# Fitting a minibinder to the long helix of a KfrA domain protein

The target was a KfrA N-terminal DNA-binding domain-containing protein from Succinatimonas, possibly just one domain of it. The site lay along a long helix striped with leucines and isoleucines, together with a patch nearer the N-terminus. The binder had 90 residues and three helices.

Target sequence: MTQDSTQNTINELLKIAAELTAKGITPGVATLKTHLNKPVSLPLIIEAVKLWKTLDKDSIKQAVNSVLNNADKPTSQVMNEENSTSASNELSELKNEISSLRSEIELLRHEIGNLTAALKNL

Starting binder: SNEAEEIKRRYEVLKKLLIENADTLMKLAKDAPDEIRKLLNTAIDILNTAIKQVEKLIKGEADDLETISEIQDKVADVRVIVAEVKRMAQ

Predicted starting complex, target first:
Amino acid sequence: MTQDSTQNTINELLKIAAELTAKGITPGVATLKTHLNKPVSLPLIIEAVKLWKTLDKDSIKQAVNSVLNNADKPTSQVMNEENSTSASNELSELKNEISSLRSEIELLRHEIGNLTAALKNL
Amino acid sequence: SNEAEEIKRRYEVLKKLLIENADTLMKLAKDAPDEIRKLLNTAIDILNTAIKQVEKLIKGEADDLETISEIQDKVADVRVIVAEVKRMAQ
Repeated sequence: MTQDSTQNTINELLKIAAELTAKGITPGVATLKTHLNKPVSLPLIIEAVKLWKTLDKDSIKQAVNSVLNNADKPTSQVMNEENSTSASNELSELKNEISSLRSEIELLRHEIGNLTAALKNL
Repeated sequence: SNEAEEIKRRYEVLKKLLIENADTLMKLAKDAPDEIRKLLNTAIDILNTAIKQVEKLIKGEADDLETISEIQDKVADVRVIVAEVKRMAQ
């Protein structure tokens, strides 16, 4: 019973990973957790991400196509792609993304620092 | 030129910060209970992969914005894991 429930949960997570991939969102621990509608243990989320990343391109395409067929309404939108033609704008975007990433890593450092005190209380 | 050297210096800073975070997690995982240690080891593996991606950026061997976006995703994943470990320890 528990093994069947775990496999069903993994299969649901893989379906969500396909849905995210269809939307252009990389499936990962954070994105799967955000898109769940029920609590799922983090070890199961991690396992699902590992399984998704082991799939070859054809298996990923089949899973994505299955989700798109069920979701109905493939957008036939004509997406006009805006081209940035300014090298200055591209460099500025890069610098902004580097700064944002650095801020995230520094926040992570603070969060990791808090674990030392918390783990000593175990 | 100067801009490329500045960007490379910024990548070196990111690499240093990621290494420091991975080193701290390794120290915490050493004595952690088994369930917490497994989560911390997963976070460490993710950070080590991100560090290798920054090394490719420094060498000019990867697309900058695409690779930064992938690293951002990995940092977000590690932050989720760290938050859960803290919850488990409280």

Every structure and every effect on binding here was a model's prediction, presumably a reasonable guess but never a measurement. Each round was compared with the reference, the best design up to that point. Mutated residues belong to the binder, and the residues they touch belong to the target.

## Along the leucine stripe

Round 1 changed aspartate 31 to threonine and leucine 65 to methionine. Asp31 had no steady contact, while Leu65 lay against Glu93, Leu94 and Glu97. The design ranked about level with the reference. Thr31 found no partner either, and Met65 kept Leu94 and Glu97, suggesting that another flexible, greasy side chain could do this job.

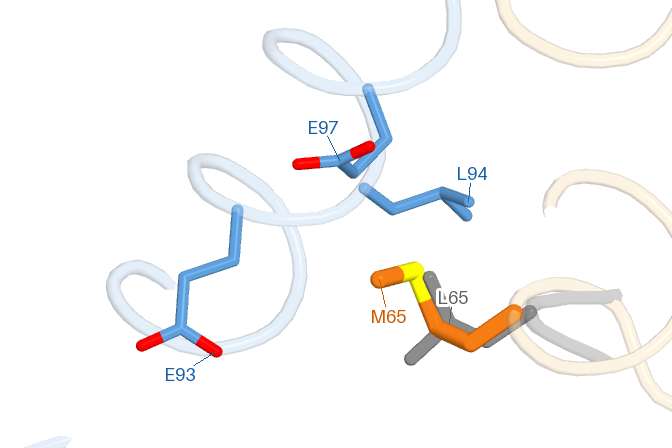
Leucine 65 to methionine beside target Glu93, Leu94 and Glu97, with the old side chain in gray, the new in orange and the target in blue. In every panel, a dashed line is a polar contact in that particular model; the text follows the consensus of the predictions, so the two can differ.

Round 2 took leucine 18 to glutamate and aspartate 64 to asparagine, at positions that touched Ile105 and Leu94 respectively. This pair ranked lower, and the binder sat differently. Glu18 ended up near the like-charged Glu111, and Asn64 made no lasting contact. Replacing a hydrophobic contact with a charge was a plausible cause, though neither mutation was tested alone.

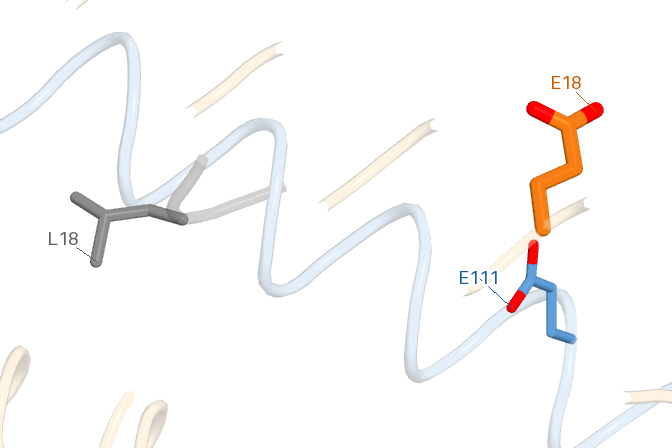
Leucine 18 to glutamate near target Glu111, with the old binder overlaid on the new pose.

In round 3 came leucine 47 to methionine and valine 82 to isoleucine. Leu47 grazed Leu108, and Val82 rested on Glu111, Ile112 and Leu115. The ranking hardly moved. Met47 reached Leu108 properly and Ile82 kept the same partners, but binder Glu20 lost its salt bridge to target Arg109, perhaps offsetting any gain.

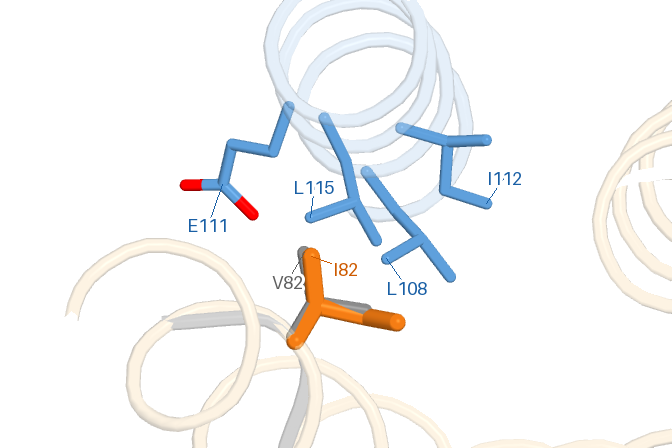
Valine 82 to isoleucine among target Leu108, Glu111, Ile112 and Leu115.

Round 4 combined asparagine 21 to leucine with leucine 65 to methionine again. Asn21 hydrogen-bonded to the backbone of Ile105 and touched Leu108, Arg109 and Ile112, while Leu65 met Glu93, Leu94 and Glu97. The result was roughly a tie. Both replacements kept their packing, so the lost hydrogen bond appeared dispensable.

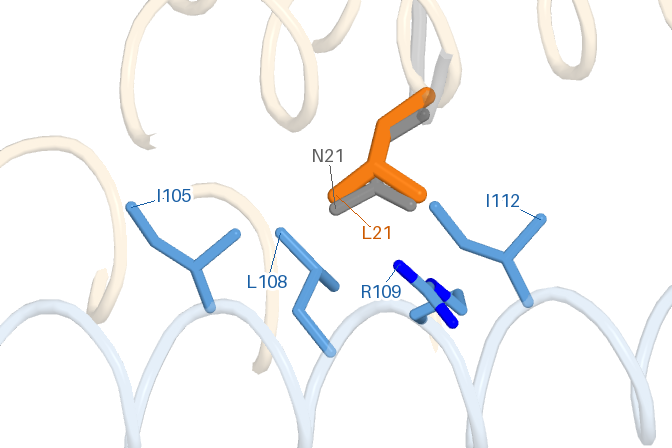
Asparagine 21 to leucine with target Ile105, Leu108, Arg109 and Ile112.

Round 5 changed arginine 10 to lysine and leucine 14 to asparagine. Arg10 lay on Ile98 and hydrogen-bonded to Ser99, and Leu14 touched Leu101, Arg102 and Ile105. The design ranked much as before. Lys10 retained only Ile98, while Asn14 gave up Leu101 but bonded to the backbone of Ile98, which may have compensated.

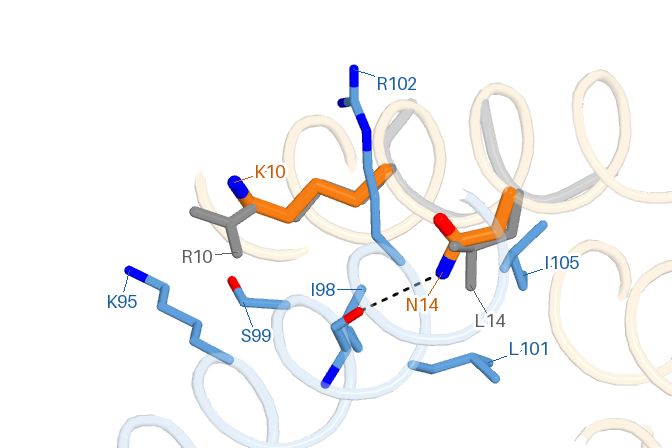
Leucine 14 to asparagine and arginine 10 to lysine, facing target Lys95, Ile98, Ser99, Leu101, Arg102 and Ile105.

## The C-terminal end of the target helix

Round 6 tried lysine 86 to arginine and alanine 89 to threonine. Lys86 leaned on Leu115, and Ala89 on Ala118 and Leu122. No clear difference emerged. Arg86 only brushed the helix and Thr89 settled on Leu119 and Leu122, hinting at a forgiving edge.

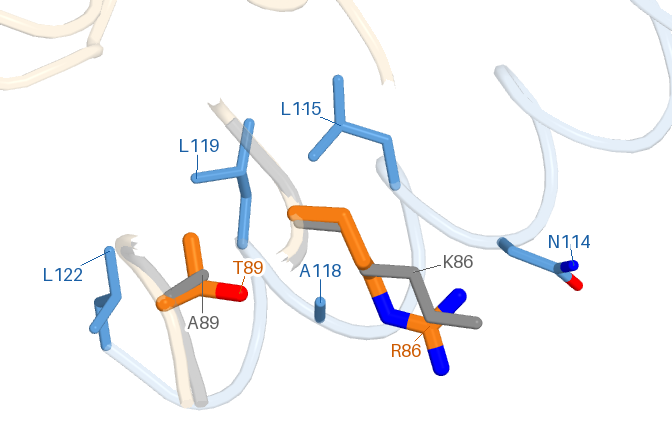
Alanine 89 to threonine and lysine 86 to arginine, near target Asn114, Leu115, Ala118, Leu119 and Leu122.

Round 7 paired proline 33 to glycine, in a loop touching Leu122, with lysine 86 to glutamine, opposite Leu115. The rank held steady. Gly33 lost its contact, Gln86 merely skimmed the target, and binder Ile36 and Ala89 let go of Leu119 and Leu122 respectively. Those outlying contacts seemed to matter little.

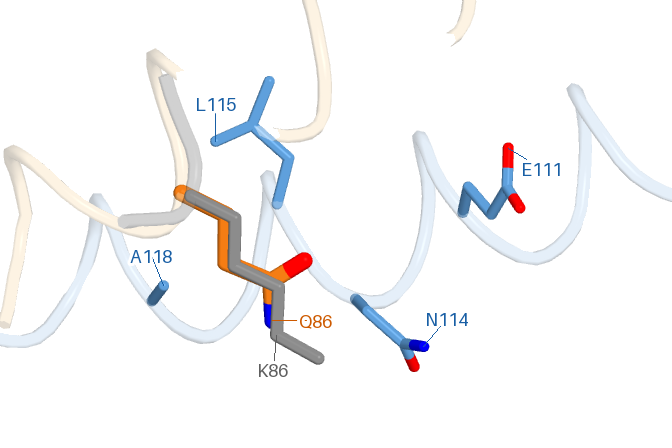
Lysine 86 to glutamine beside target Glu111, Asn114, Leu115 and Ala118.

## Around target Glu97 and Ile98

Round 8 changed arginine 10 to tyrosine and isoleucine 68 to valine. Arg10 met Ile98 and Ser99, while Ile68 touched Glu97 and Leu101. The design ranked higher and became the reference, carrying both mutations forward.

Tyr10 packed against Ile98, and Val68 touched only Glu97. Nearby, binder Val75 gained target Leu101 and Ile105, and binder Gln72 added a hydrogen bond to the backbone of target Glu97. The smaller valine may have let the helices settle together, or the ring may have covered Ile98 better; the round could not separate the two.

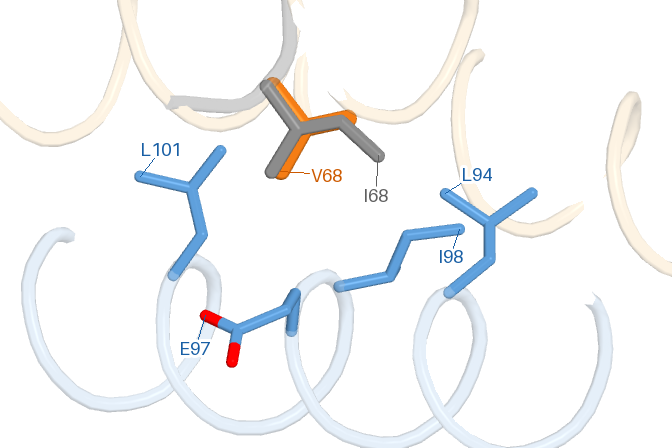
Isoleucine 68 to valine among target Leu94, Glu97, Ile98 and Leu101.

Round 9 brought leucine 65 to glutamate and lysine 86 to leucine. By now Leu65 touched Glu93 and Leu94, and Lys86 only grazed Asn114 and Leu115. The pair ranked neither higher nor lower. Leu86 packed on both its neighbors, but Glu65 sat near the negative Glu97, and binder Gln72 lost a hydrogen bond to that residue. A gain and a loss may have cancelled.

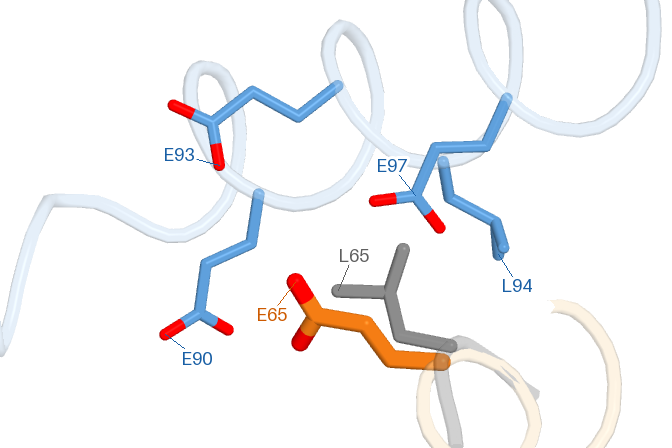
Leucine 65 to glutamate near target Glu90, Glu93, Leu94 and Glu97.

## From target Leu122 back to Arg102

Round 10 took isoleucine 36 to methionine and alanine 89 to valine. Ile36 contacted Leu119, and Ala89 contacted Ala118 and Leu122. The standing was essentially unchanged. Met36 loosened its hold on Leu119 as Val89 picked it up, apparently an even trade.

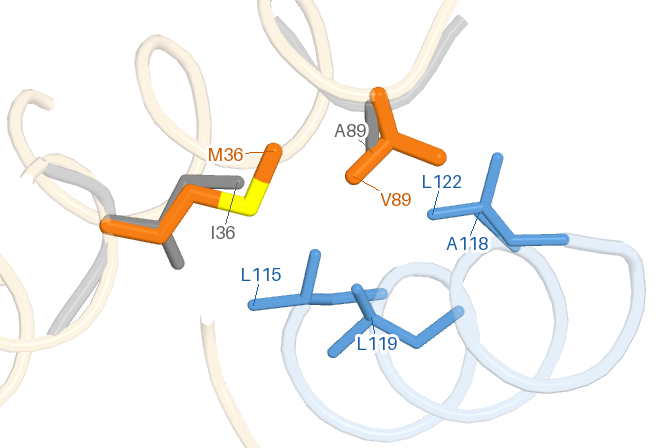
Alanine 89 to valine and isoleucine 36 to methionine, with target Leu115, Ala118, Leu119 and Leu122.

Round 11 joined leucine 17 to methionine with lysine 86 to leucine. Leu17 sat on Ile105 and Glu106, while Lys86 was still just brushing Asn114 and Leu115. This combination ranked higher, and both mutations entered the reference.

Met17 kept the old partners and extended to Arg102, and Leu86 packed on Asn114 and Leu115. A longer flexible chain on one side and a hydrophobic cover for Leu115 on the other could both have helped. Since Leu86 had only tied alongside Glu65, its own share remained uncertain.

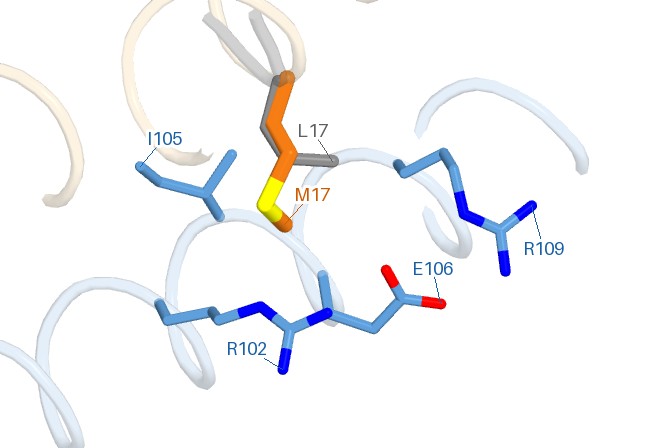
Leucine 17 to methionine beside target Arg102, Ile105, Glu106 and Arg109.

## The middle of the helix and the N-terminal patch

Round 12 changed tyrosine 10 to lysine and glutamine 72 to lysine. Tyr10 covered Ile98, and Gln72 touched Leu101 while hydrogen-bonding to both the side chain and backbone of Glu97. The design ranked lower. Lys10 still reached Ile98, and Lys72 formed a salt bridge with Glu97 and a hydrogen bond to Ser100. However, the backbone bond disappeared, as did binder Val75's contact with target Leu101. The new charge pairing apparently could not replace the ring, the glutamine or both.

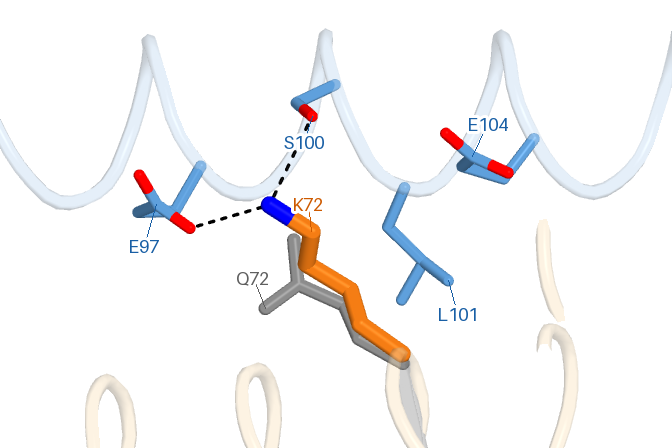
Glutamine 72 to lysine with target Glu97, Ser100, Leu101 and Glu104.

Round 13 tried aspartate 64 to glutamate, against Leu94, and isoleucine 81 to tyrosine, against Leu42. It too ranked lower. Glu64 kept its partner, whereas Tyr81 moved onto Val29 and Ile46. Binder Thr42 lost target Ile46, and binder Val80 lost target Lys33, so crowding of this patch by the ring was the likelier explanation.

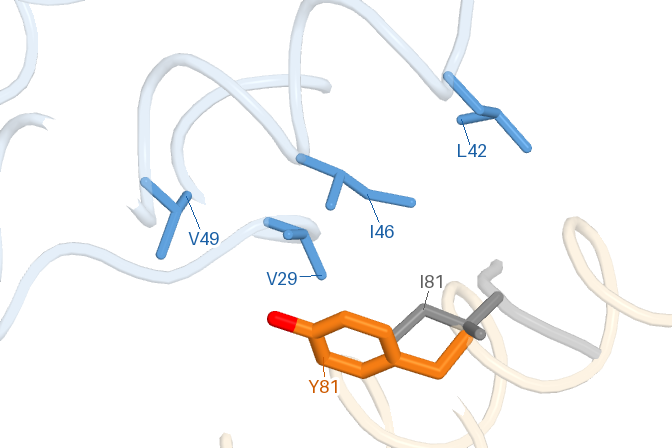
Isoleucine 81 to tyrosine among target Val29, Leu42, Ile46 and Val49.

Round 14 combined leucine 14 to valine with leucine 18 to tyrosine. Leu14 touched Leu101 and Arg102, and Leu18 touched Ile105. The design ranked alongside the reference. Both new residues reached Ile105, while binder Val75 lost it and Leu101, which looked like packing redistributed rather than added.

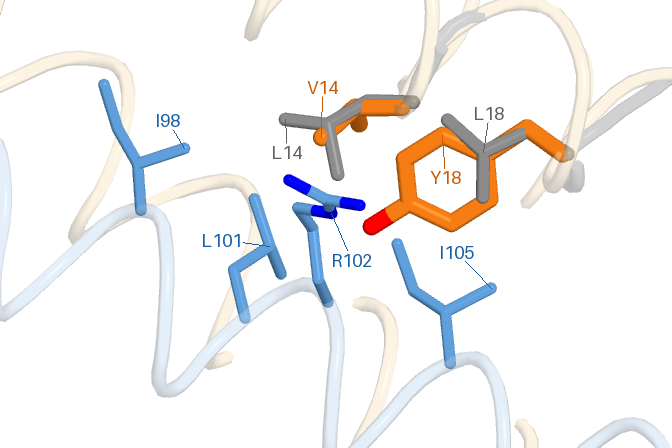
Leucine 14 to valine and leucine 18 to tyrosine, facing target Ile98, Leu101, Arg102 and Ile105.

Round 15 changed arginine 79 to leucine and valine 82 to tryptophan. Arg79 lay along Leu107 and Leu108 and formed a salt bridge with Glu111, while Val82 nestled against Leu108, Glu111 and Ile112. The pair ranked far lower.

Leu79 lost the salt bridge and now touched Val29 and Ile46 as well as Leu108. Trp82 packed on Glu111, Ile112 and Leu115 and bonded to the backbone of Glu111, but binder Leu28 came away from target Leu115 and Leu119. Position 82 had tolerated isoleucine, so the much larger ring may have forced the interface to rearrange, though the missing charge could equally have contributed.

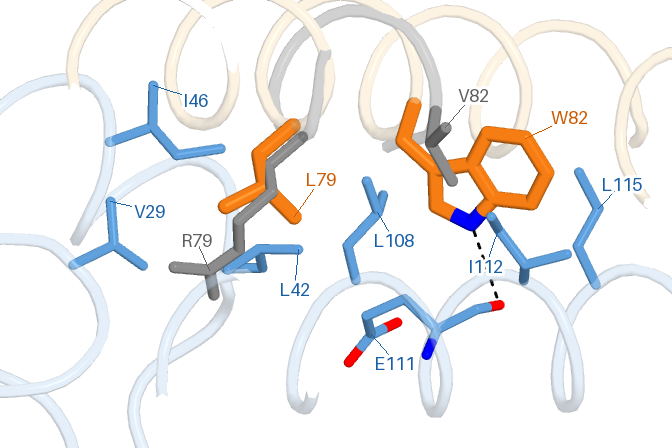
Arginine 79 to leucine and valine 82 to tryptophan, with target Val29, Leu42, Ile46, Leu108, Glu111, Ile112 and Leu115, and the old binder overlaid on the new pose.

Round 16 paired leucine 14 to asparagine with alanine 89 to tyrosine. Leu14 rested on Leu101 and Arg102, and Ala89 lightly brushed Ala118, Leu119 and Leu122. The ranking stayed about where it was. Asn14 touched Arg102 and Ile105, and Tyr89 spread over Leu115, Leu119 and Leu122. This end seemed to have room for a ring without rewarding it.

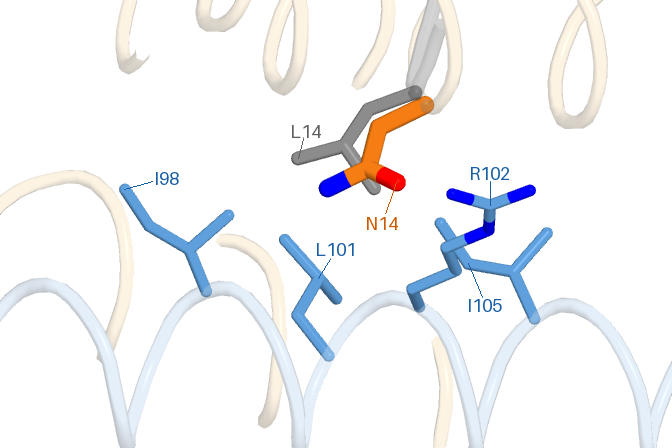
Leucine 14 to asparagine beside target Ile98, Leu101, Arg102 and Ile105.

## What this target wants

The best design came from round 11 and carried Tyr10, Met17, Val68 and Leu86. It ranked higher than the start, with a confidently predicted interface.

Final binder: SNEAEEIKRYYEVLKKMLIENADTLMKLAKDAPDEIRKLLNTAIDILNTAIKQVEKLIKGEADDLETVSEIQDKVADVRVIVAEVLRMAQ

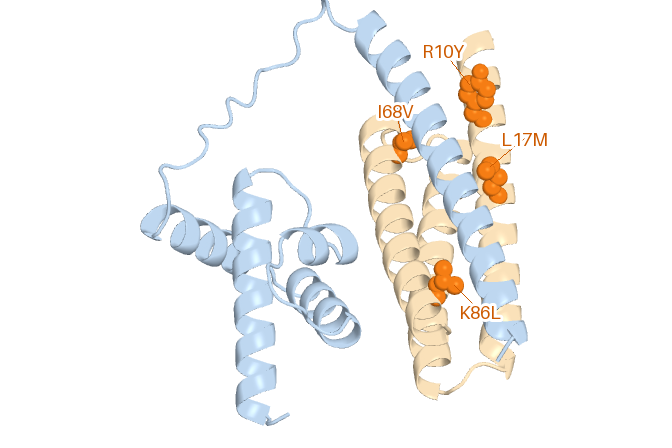
The final complex, with the target in pale blue, the binder in pale orange and the side chains that differ from the start as orange spheres.

The predictions favored hydrophobic cover along the target's stripe from Leu94 to Leu115, supplied by the binder's first and third helices. Gains came in pairs: binder Tyr10 with the small Val68, and Met17 with Leu86. In the middle, the preferred binder kept Gln72 hydrogen-bonded to target Glu97, Arg79 paired with target Glu111, and compact branched side chains at 75, 81 and 82. Binder Asp77 also bonded to the backbone of target Val29 and Ala30, though it was never varied.

Binder positions 14, 21, 65 and 89 tolerated substitution with little predicted effect. The lower-ranked designs, each with two mutations, argued against big rings at 81 or 82, an acid at 18, removing the charge at 79, and trading Tyr10 and Gln72 for lysines.